# Tuning a nanobody against a TolC family protein

The target is a TolC family protein from a Verrucomicrobiota bacterium, possibly a single domain of it: MTEQKMRDEISRQVVEAFTRFQSLNEQIDAAARALDAAEEGLRLAQTRKDFAVGIVLETIQAEQDLTRTRLDYFKVIVEFNKAQYALSKATGKL

The binder is a nanobody (VHH), which starts as: QVQLQESGGGSVQAGGSLKLSCAASGRTSRLLSMGWFRQAPGQDREFVATIEDDGSTDYADSVKGRFTISRDNAKNTGYLQMNSLKPEDTAVYYCAASRAWVPGDPEFWPYWGQGTQVTVSS

Folding the sequences together gives this model.
């Protein structure tokens, strides 16, 4: 591989990585918003149950939604960290 | 979104100390990482220190033992205590934050302050 082809390949990888990290940061922000909303949903369900205007099922559903939203949030964080590591290995920045 | 505002920069003689603050506002939930970076004229922005939400820290070798990063999660504020300052520490210091755990490469950090000047004279 010529030196010019190596420079072109690295430049393409940097542009692709920048676009991917911008997208992943947007996904992290959206997942954080969803998680905040799920946490508020559980708080409200618990408050309604405490004041005898809600039922246990509402709290169970809110707990399930929170668990799912937590998993989604950490999956995006894991994808972000995998992308970081892959770029660092490819460019020798480790 | 998240806005970061640095303060505490200024001029000091070599051997002196400064404490930088970084106040986060806006949607500040789940800022898992906060960090400090610096940029001297004509150079790339470089890593100084990071602190995670659990208190774990990491430092650039050039500042270990002299700088201490901390954060107050209740106030959404990060701090950088800079002791034994050297002329080589002269730079614009930037606060950064992320909702992920991120390494010290500036390219991975989505939220940045505008920077505060630190000048250390001989």
């Amino acid at each position: 591989m010529t030196e010019q082809k190596m420079r072109d390949e690295i430049s393409r990888q940097v542009v692709e990585a920048f676009t991917r990290f911008q997208s992943l940061n947007e996904q992290i922000d959206a997942a954080a918003r969803a998680l905040d909303a799920a946490e508020e949903g559980l708080r409200l369900a618990q408050t309604r149950k405490d004041f005898a205007v809600g039922i246990v099922l509402e709290t169970i559903q809110a707990e399930q939604d929170l668990t799912r939203t937590r998993l989604d949030y950490f999956k995006v964080i894991v994808e972000f960290n995998k992308a970081q590591y892959a770029l660092s290995k490819a460019t020798g920045k480790l | 979104q998240v806005q970061l505002q640095e303060s505490g920069g200024g001029s000091v003689q070599a051997g002196g100390s400064l404490k930088l603050s970084c106040a986060a506002s806006g949607r500040t939930s789940r800022l898992l990482s906060m960090g400090w970076f610096r940029q001297a004229p004509g150079q790339d922005r470089e890593f100084v220190a990071t602190i995670e939400d659990d208190g774990s820290t990491d430092y650039a070798d050039s500042v270990k033992g002299r700088f201490t990063i901390s954060r107050d999660n209740a106030k959404n504020t990060g701090y950088l205590q800079m002791n034994s300052l050297k002329p080589e520490d002269t730079a614009v210091y930037y606060c950064a934050a992320s909702r992920a755990w991120v390494p010290g490469d500036p390219e991975f950090w989505p939220y940045w302050g505008q920077g505060t000047q630190v000048t250390v004279s001989s």

The site is helical. The target offers polar side chains at N25, D29, D36, E39 and Q84, and hydrophobic or aromatic ones at F18, F21, I28, Y73, I77, F80 and L87. The nanobody meets them mainly with CDR1 and CDR3, and its residues are numbered sequentially along the chain, not by an antibody scheme.

All structures and binding outcomes here are computer predictions, not measurements. Each mutant is made from the incumbent, the best design so far, and compared with it.

## CDR3 and the target's D29

What does R99V do in CDR3?

Result: Predicted affinity decreases sharply. The binder's R99 packs against the target's I28, forms a salt bridge with D29 and shares a backbone hydrogen bond with Y73. Valine is short, branched and uncharged, so it cannot replace that salt bridge. The mutant has no reliable docked position, leaving its contacts unknown.

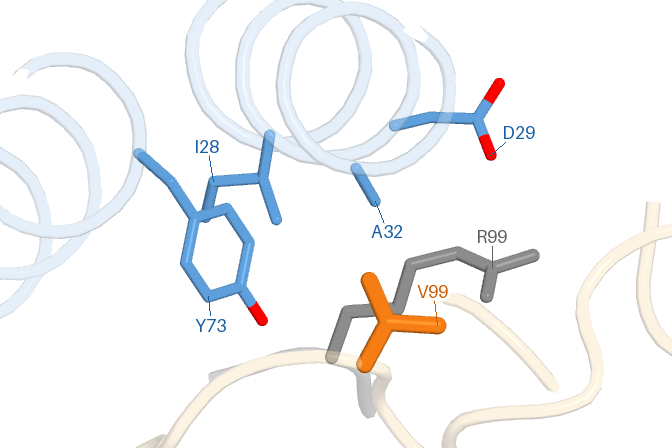
R99V laid onto the earlier design's pose near I28, D29, A32 and Y73, with the old side chain gray, the new one orange and target residues blue. Only one of the repeated predictions is pictured each time, with dashes for its possible hydrogen bonds; the text follows the consensus of the predictions, so the two can differ.

How does R99K compare?

Result: It underperforms in silico. Lysine keeps the contacts with the target's I28 and D29, but the hydrogen bond with Y73 goes, as does the salt bridge from the binder's R27 to the target's D36. Positive charge alone does not seem to reproduce arginine's fit.

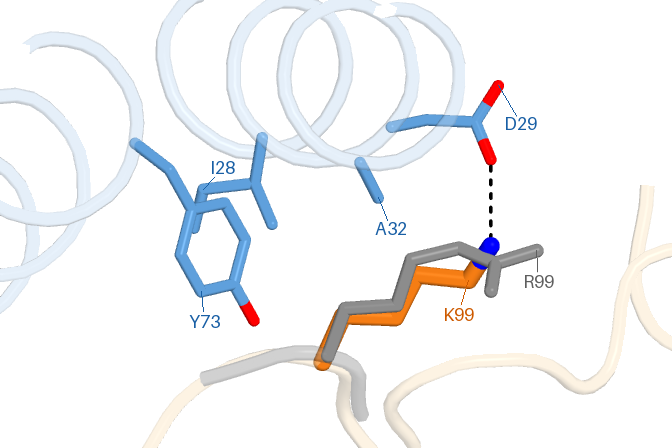
R99K with target residues I28, D29, A32 and Y73.

What happens when R27Y in CDR1 joins A100G and F108I in CDR3?

Result: The set is predicted to be tolerated, with little change, and the starting design stays. Y27 trades a salt bridge with the target's D36 for a hydrogen bond, while removing a positive charge beside R33. G100 gives up alanine's packing on the target's F80, and I108 holds F21 and Q84 but not L87. Gains and losses may be cancelling.

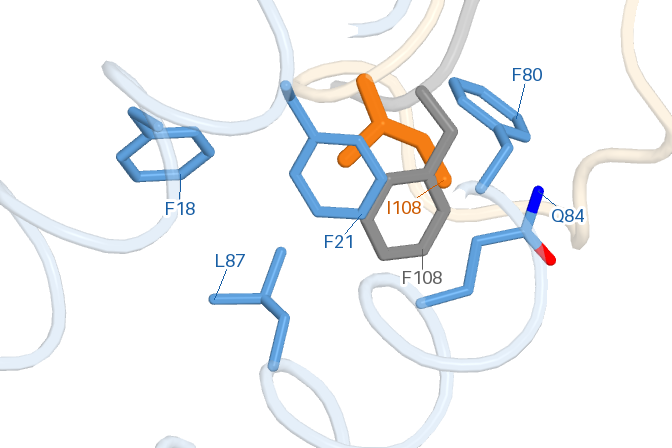
F108I with target residues F18, F21, F80, Q84 and L87.

## CDR3 around the target's Q84 and F18

What is the effect of P103R?

Result: Predicted affinity increases, and this mutant becomes the incumbent. Proline only packs on the target's Q84, whereas arginine packs there and adds a backbone hydrogen bond. Proline lacks an amide hydrogen and restricts the chain, so the benefit may come from freeing the backbone more than from adding charge.

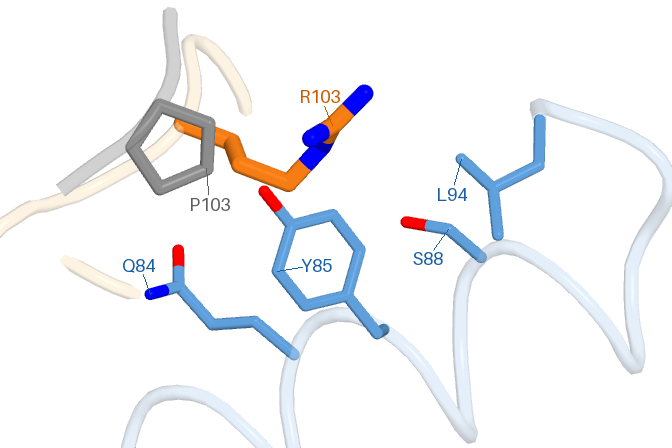
P103R with target residues Q84, Y85, S88 and L94.

What about reversing a CDR3 charge with E107R?

Result: Predicted affinity is essentially unchanged, so the mutation is not kept. Glutamate only grazes the target's F18, F21 and L87, while arginine packs on F18. Neither charge finds a salt bridge among these nonpolar residues.

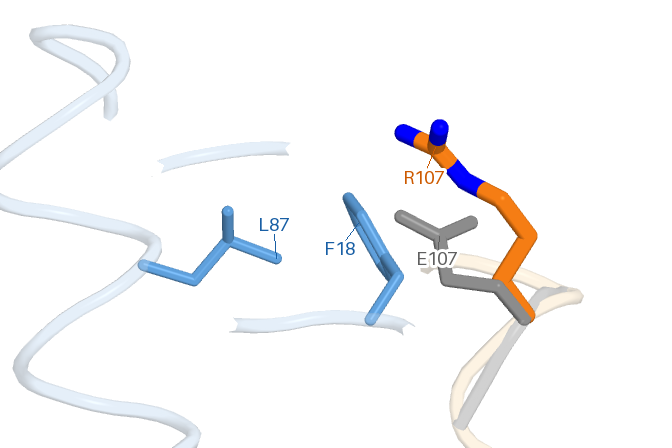
E107R with target residues F18 and L87.

## Positions 99 and 108 and their neighbours

How does R99L fare?

Result: It is expected to reduce affinity. Leucine preserves the packing on the target's I28 and the backbone hydrogen bond with Y73, but it can only rest against D29. The missing salt bridge is the likely cost. Leucine still suffers less than valine, perhaps because it reaches farther.

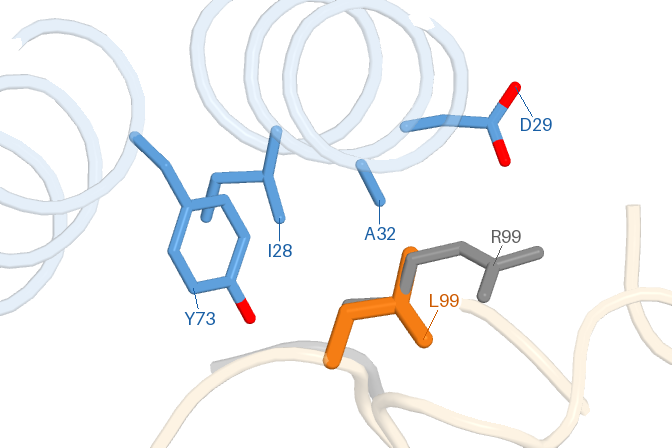
R99L with target residues I28, D29, A32 and Y73.

What do S98N, R99P and E107D do together in CDR3?

Result: They are predicted to be severely damaging, and no dependable pose emerges. The binder's S98 and E107 only brush the target in the incumbent. That makes R99P the natural suspect, since it removes the partner of the target's D29 and constrains the backbone, but it is not tested alone.

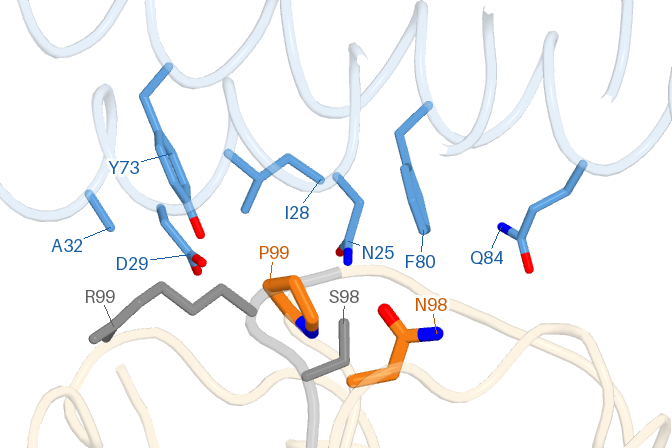
R99P and S98N with target residues including N25, I28, D29 and Y73.

What follows from F108D?

Result: Predicted affinity is much lower. The binder's F108 packs on the target's F21, Q84 and L87, whereas aspartate makes only glancing contact. Binder residues W101 and R103 also lose their backbone hydrogen bonds with Q84, and P110 leaves the target's N25. A small charged group on this greasy surface appears to unsettle much of the loop.

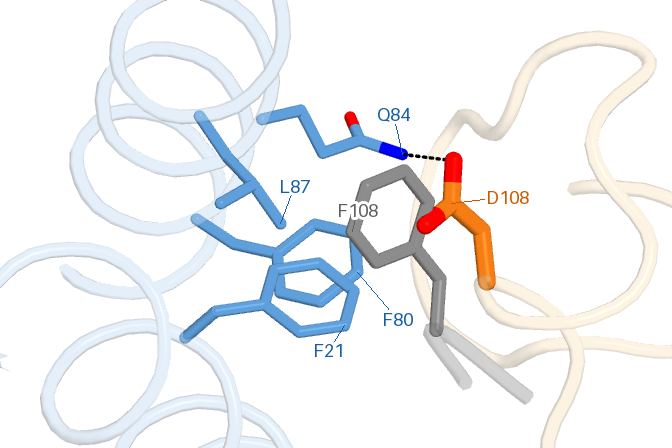
F108D with target residues F21, F80, Q84 and L87.

How does the CDR3 trio R99V, R103S and P110D behave?

Result: It underperforms heavily in silico, with no trustworthy binding mode. The replaced residues contact the target's D29, Q84 and N25, among others. R99V alone is already predicted to be very damaging, so little can be learned about its companions.

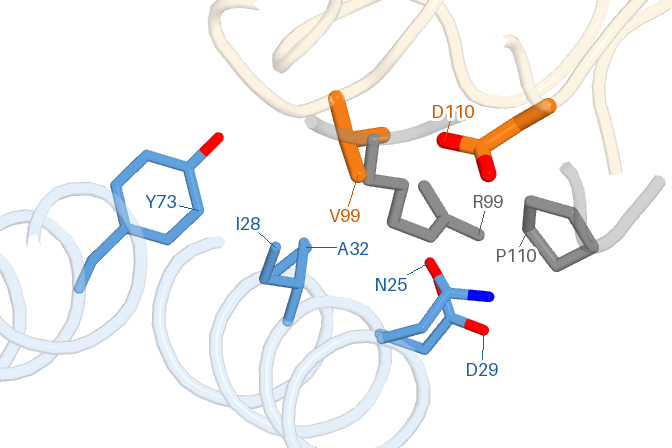
R99V and P110D with target residues N25, I28, D29, A32 and Y73.

And the combination of R30Y, R99V and R103W?

Result: Predicted affinity again decreases steeply, and the placement is uncertain. In CDR1, R30 forms salt bridges with the target's D36 and E39, which tyrosine cannot do. With R99V present, however, neither aromatic substitution can be judged separately.

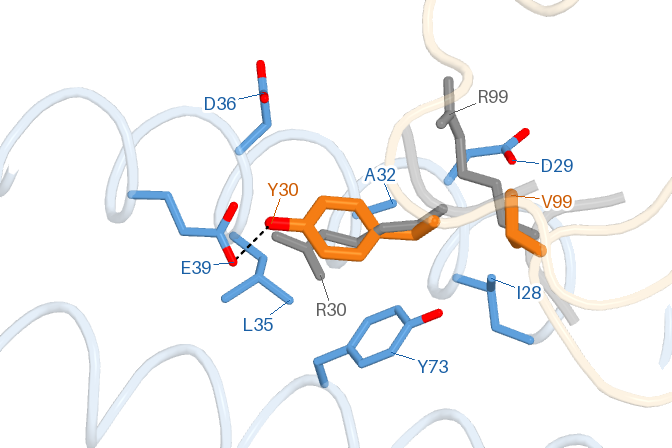
R30Y and R99V with target residues including D29, D36, E39 and Y73.

## The patch around the target's F18 and F21

What does E107I bring?

Result: It is expected to enhance affinity, and it joins P103R in the incumbent. Where glutamate hardly engages the target, isoleucine packs on its A17 and F18. Arginine also reaches F18 without a predicted gain, which suggests that this patch rewards contact from an uncharged, hydrophobic side chain.

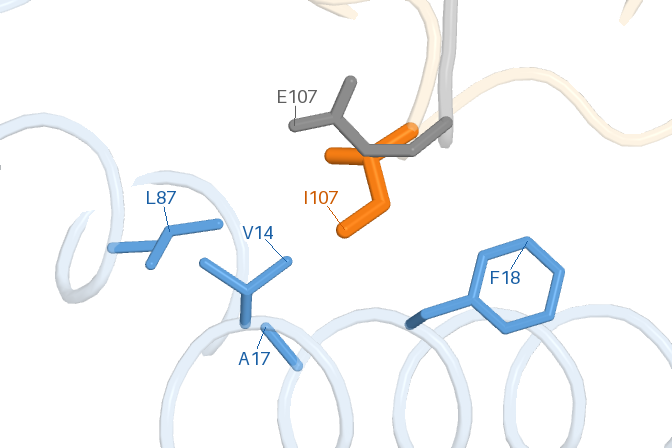
E107I with target residues V14, A17, F18 and L87.

What happens with R30A, W101V and F108N?

Result: This mutant is predicted to be highly damaging and cannot be placed with confidence. It removes the side chains that pair with the target's D36 and E39, cover I77, and pack on F21 and L87. Any or all of these losses could be responsible.

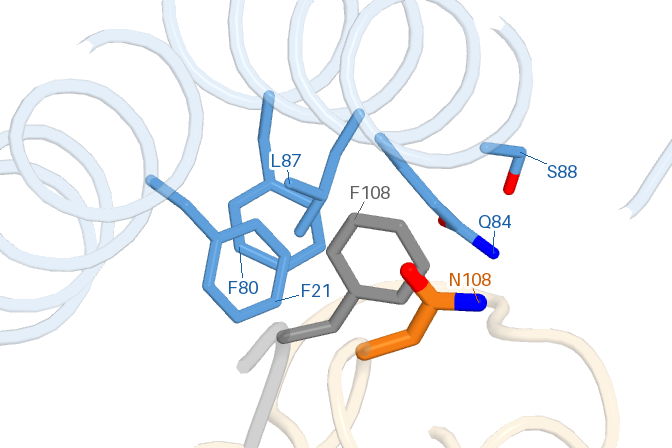
F108N with target residues F21, F80, Q84, L87 and S88.

## Several loops across the site

Where do D58H, R99K and R103P lead?

Result: Predicted affinity is far lower. Position 58 in CDR2 has no lasting target contact with either residue. K99 keeps its bonds to the target's D29 and Y73 but leaves I28, and the restored P103 loses the hydrogen bond with Q84. The binder's I107 and F108 also lose contacts with the target's A17 and N25, respectively. The drop fits the earlier single mutants at 99 and 103.

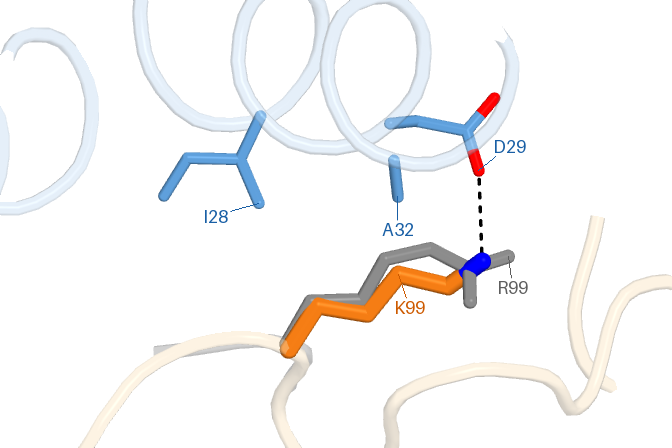
R99K with target residues I28, D29 and A32.

What if R99K comes with L32I and R103H instead?

Result: The mutant performs about level with the incumbent in silico and is not adopted. In CDR1, I32 loses leucine's faint touch on the target's Y73. K99 retains only its salt bridge with D29, but H103 keeps both the packing and the backbone hydrogen bond at Q84. The binder's R27 also gains a salt bridge with the target's D29, which may help offset the lysine.

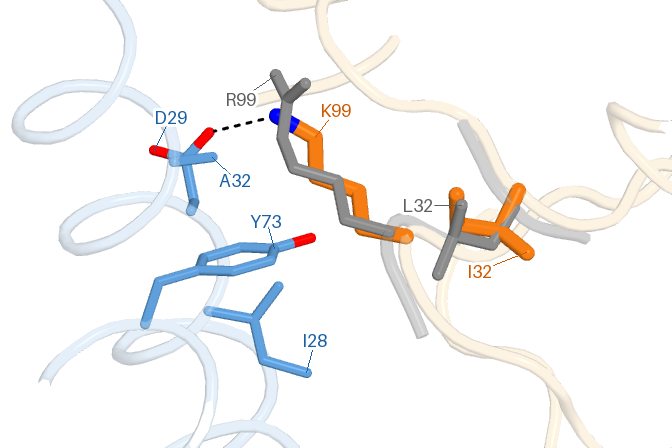
R99K and L32I with target residues I28, D29, A32 and Y73.

## The target's Y73, I77 and F80

How do L32W, V102P and F108L work together?

Result: The combination is predicted to be advantageous, and all three mutations enter the incumbent. W32 makes a hydrogen bond with the target's Y73, which leucine's side chain cannot. P102 packs on F80 as valine did, and may stiffen the loop. L108 gives up L87 but keeps the packing on F21 and Q84 and a backbone hydrogen bond with N25. The binder's R27 gains a salt bridge with the target's D29 here too. No single mutation can take the credit.

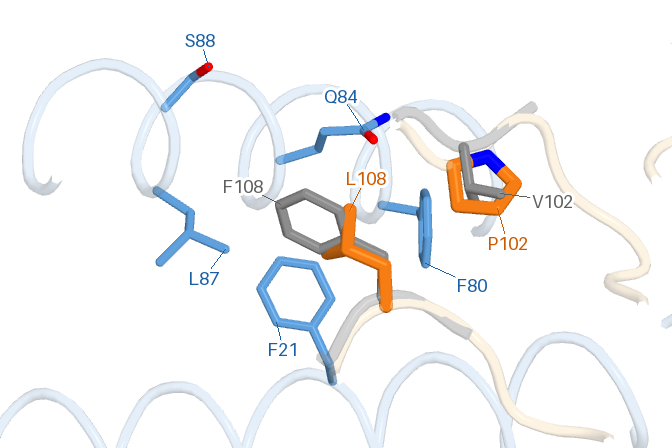
F108L and V102P with target residues F21, F80, Q84, L87 and S88.

What does W101L change in CDR3?

Result: Predicted affinity decreases. Leucine maintains the backbone hydrogen bond with the target's Q84 but loses tryptophan's packing on I77. Hydrophobicity alone seems insufficient here, and the reach of the broad ring probably matters.

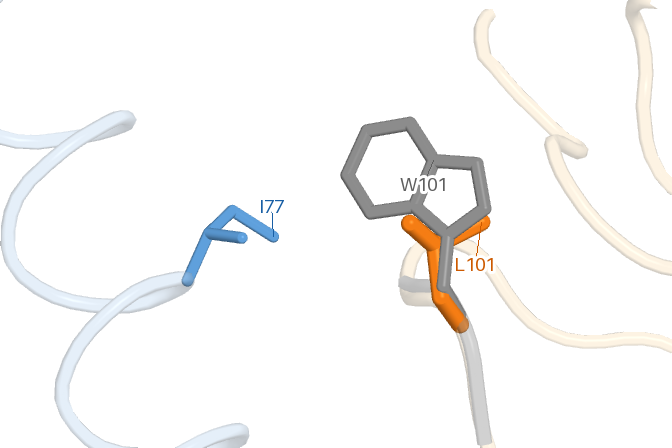
W101L with target residue I77.

What about P102W next door?

Result: It is expected to reduce affinity greatly. Tryptophan still packs on the target's F80 and adds Q84, but the binder's I107 loses its contact with the target's F21. The bulky ring may push the loop out of its preferred position.

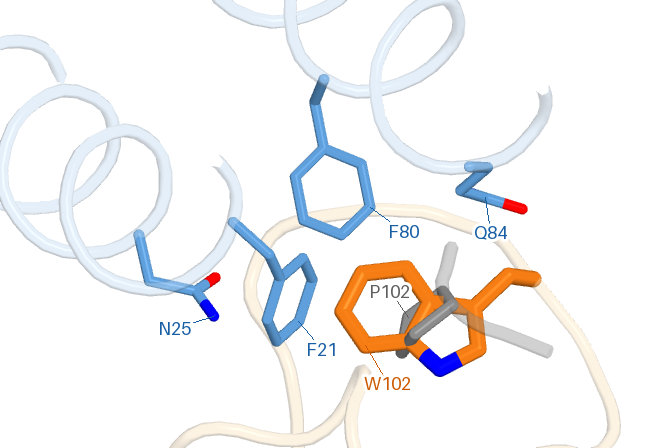
P102W with target residues F21, N25, F80 and Q84.

How do R30F, R99M and A100L fare as a set?

Result: They underperform by a wide margin in silico. All three new side chains pack on the target: F30 around L35 and Y73, M99 on I28 and D29, and L100 on I28, I77 and F80. Yet the replaced arginines' salt bridges with D29, D36 and E39 vanish, as does the hydrogen bond from the binder's S29 to the target's D36. Extra packing appears to be a poor exchange for charge pairing.

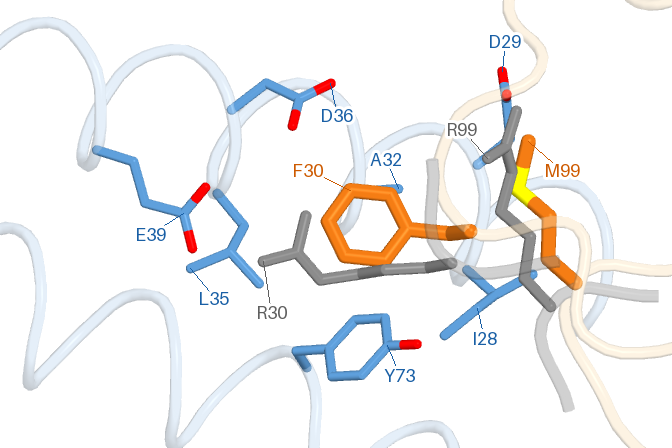
R30F and R99M with target residues including I28, D29, D36, E39 and Y73.

What is the effect of P102F?

Result: Predicted affinity is much lower. Like tryptophan, phenylalanine packs on the target's F80 and Q84 while the binder's I107 comes off F21. The binder's R103 also stops packing on Q84. Since valine and proline both fit here, excess bulk is a likelier explanation than the loss of proline alone.

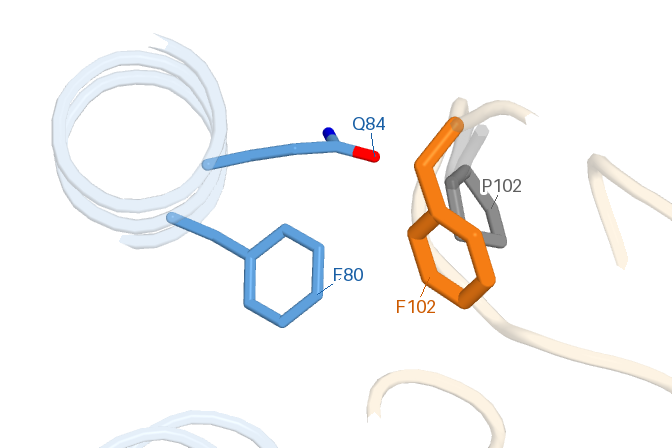
P102F with target residues F80 and Q84.

## The full interface

The best design carries L32W, V102P, P103R, E107I and F108L. Its predicted affinity is far higher than the starting design's, and its interface is modelled with confidence.

Its sequence is: QVQLQESGGGSVQAGGSLKLSCAASGRTSRLWSMGWFRQAPGQDREFVATIEDDGSTDYADSVKGRFTISRDNAKNTGYLQMNSLKPEDTAVYYCAASRAWPRGDPILWPYWGQGTQVTVSS

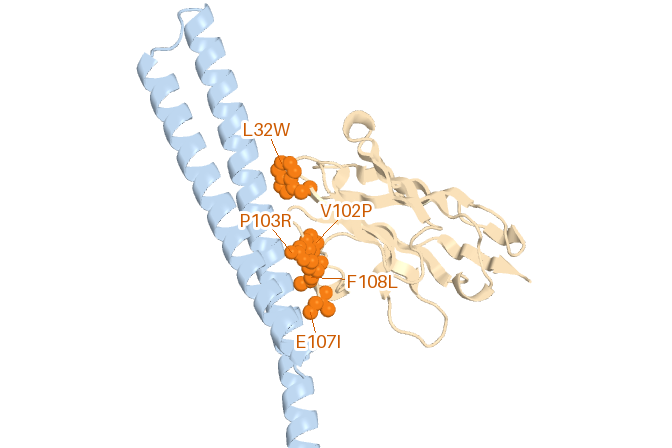
The whole final complex, with the target pale blue, the binder pale orange and the side chains that differ from the start as orange spheres.

## What this target wants from a binder

The predictions favor positive charge opposite the target's acidic residues. Arginine is the best of the residues tried at binder position 99, where it pairs with the target's D29. The binder's R30 pairs with the target's D36 and E39, and its R27 with D29 and D36, though these positions are only changed alongside others. Binder residues S29 and W32 add hydrogen bonds to the target's D36 and Y73.

On the nonpolar surface, the predictions favor hydrophobic side chains of the appropriate size. That means tryptophan at binder position 101 for the target's I77, compact proline or valine at 102 for F80, isoleucine at 107 for A17 and F18, and leucine or phenylalanine at 108 for F21. Position 103 does best when it can form a backbone hydrogen bond with the target's Q84, as it does with arginine or histidine.

They argue against uncharged residues at binder position 99, large aromatics at 102, proline at 103 and aspartate at 108. Added packing is not expected to help when it costs salt bridges or dislodges neighbouring parts of CDR3.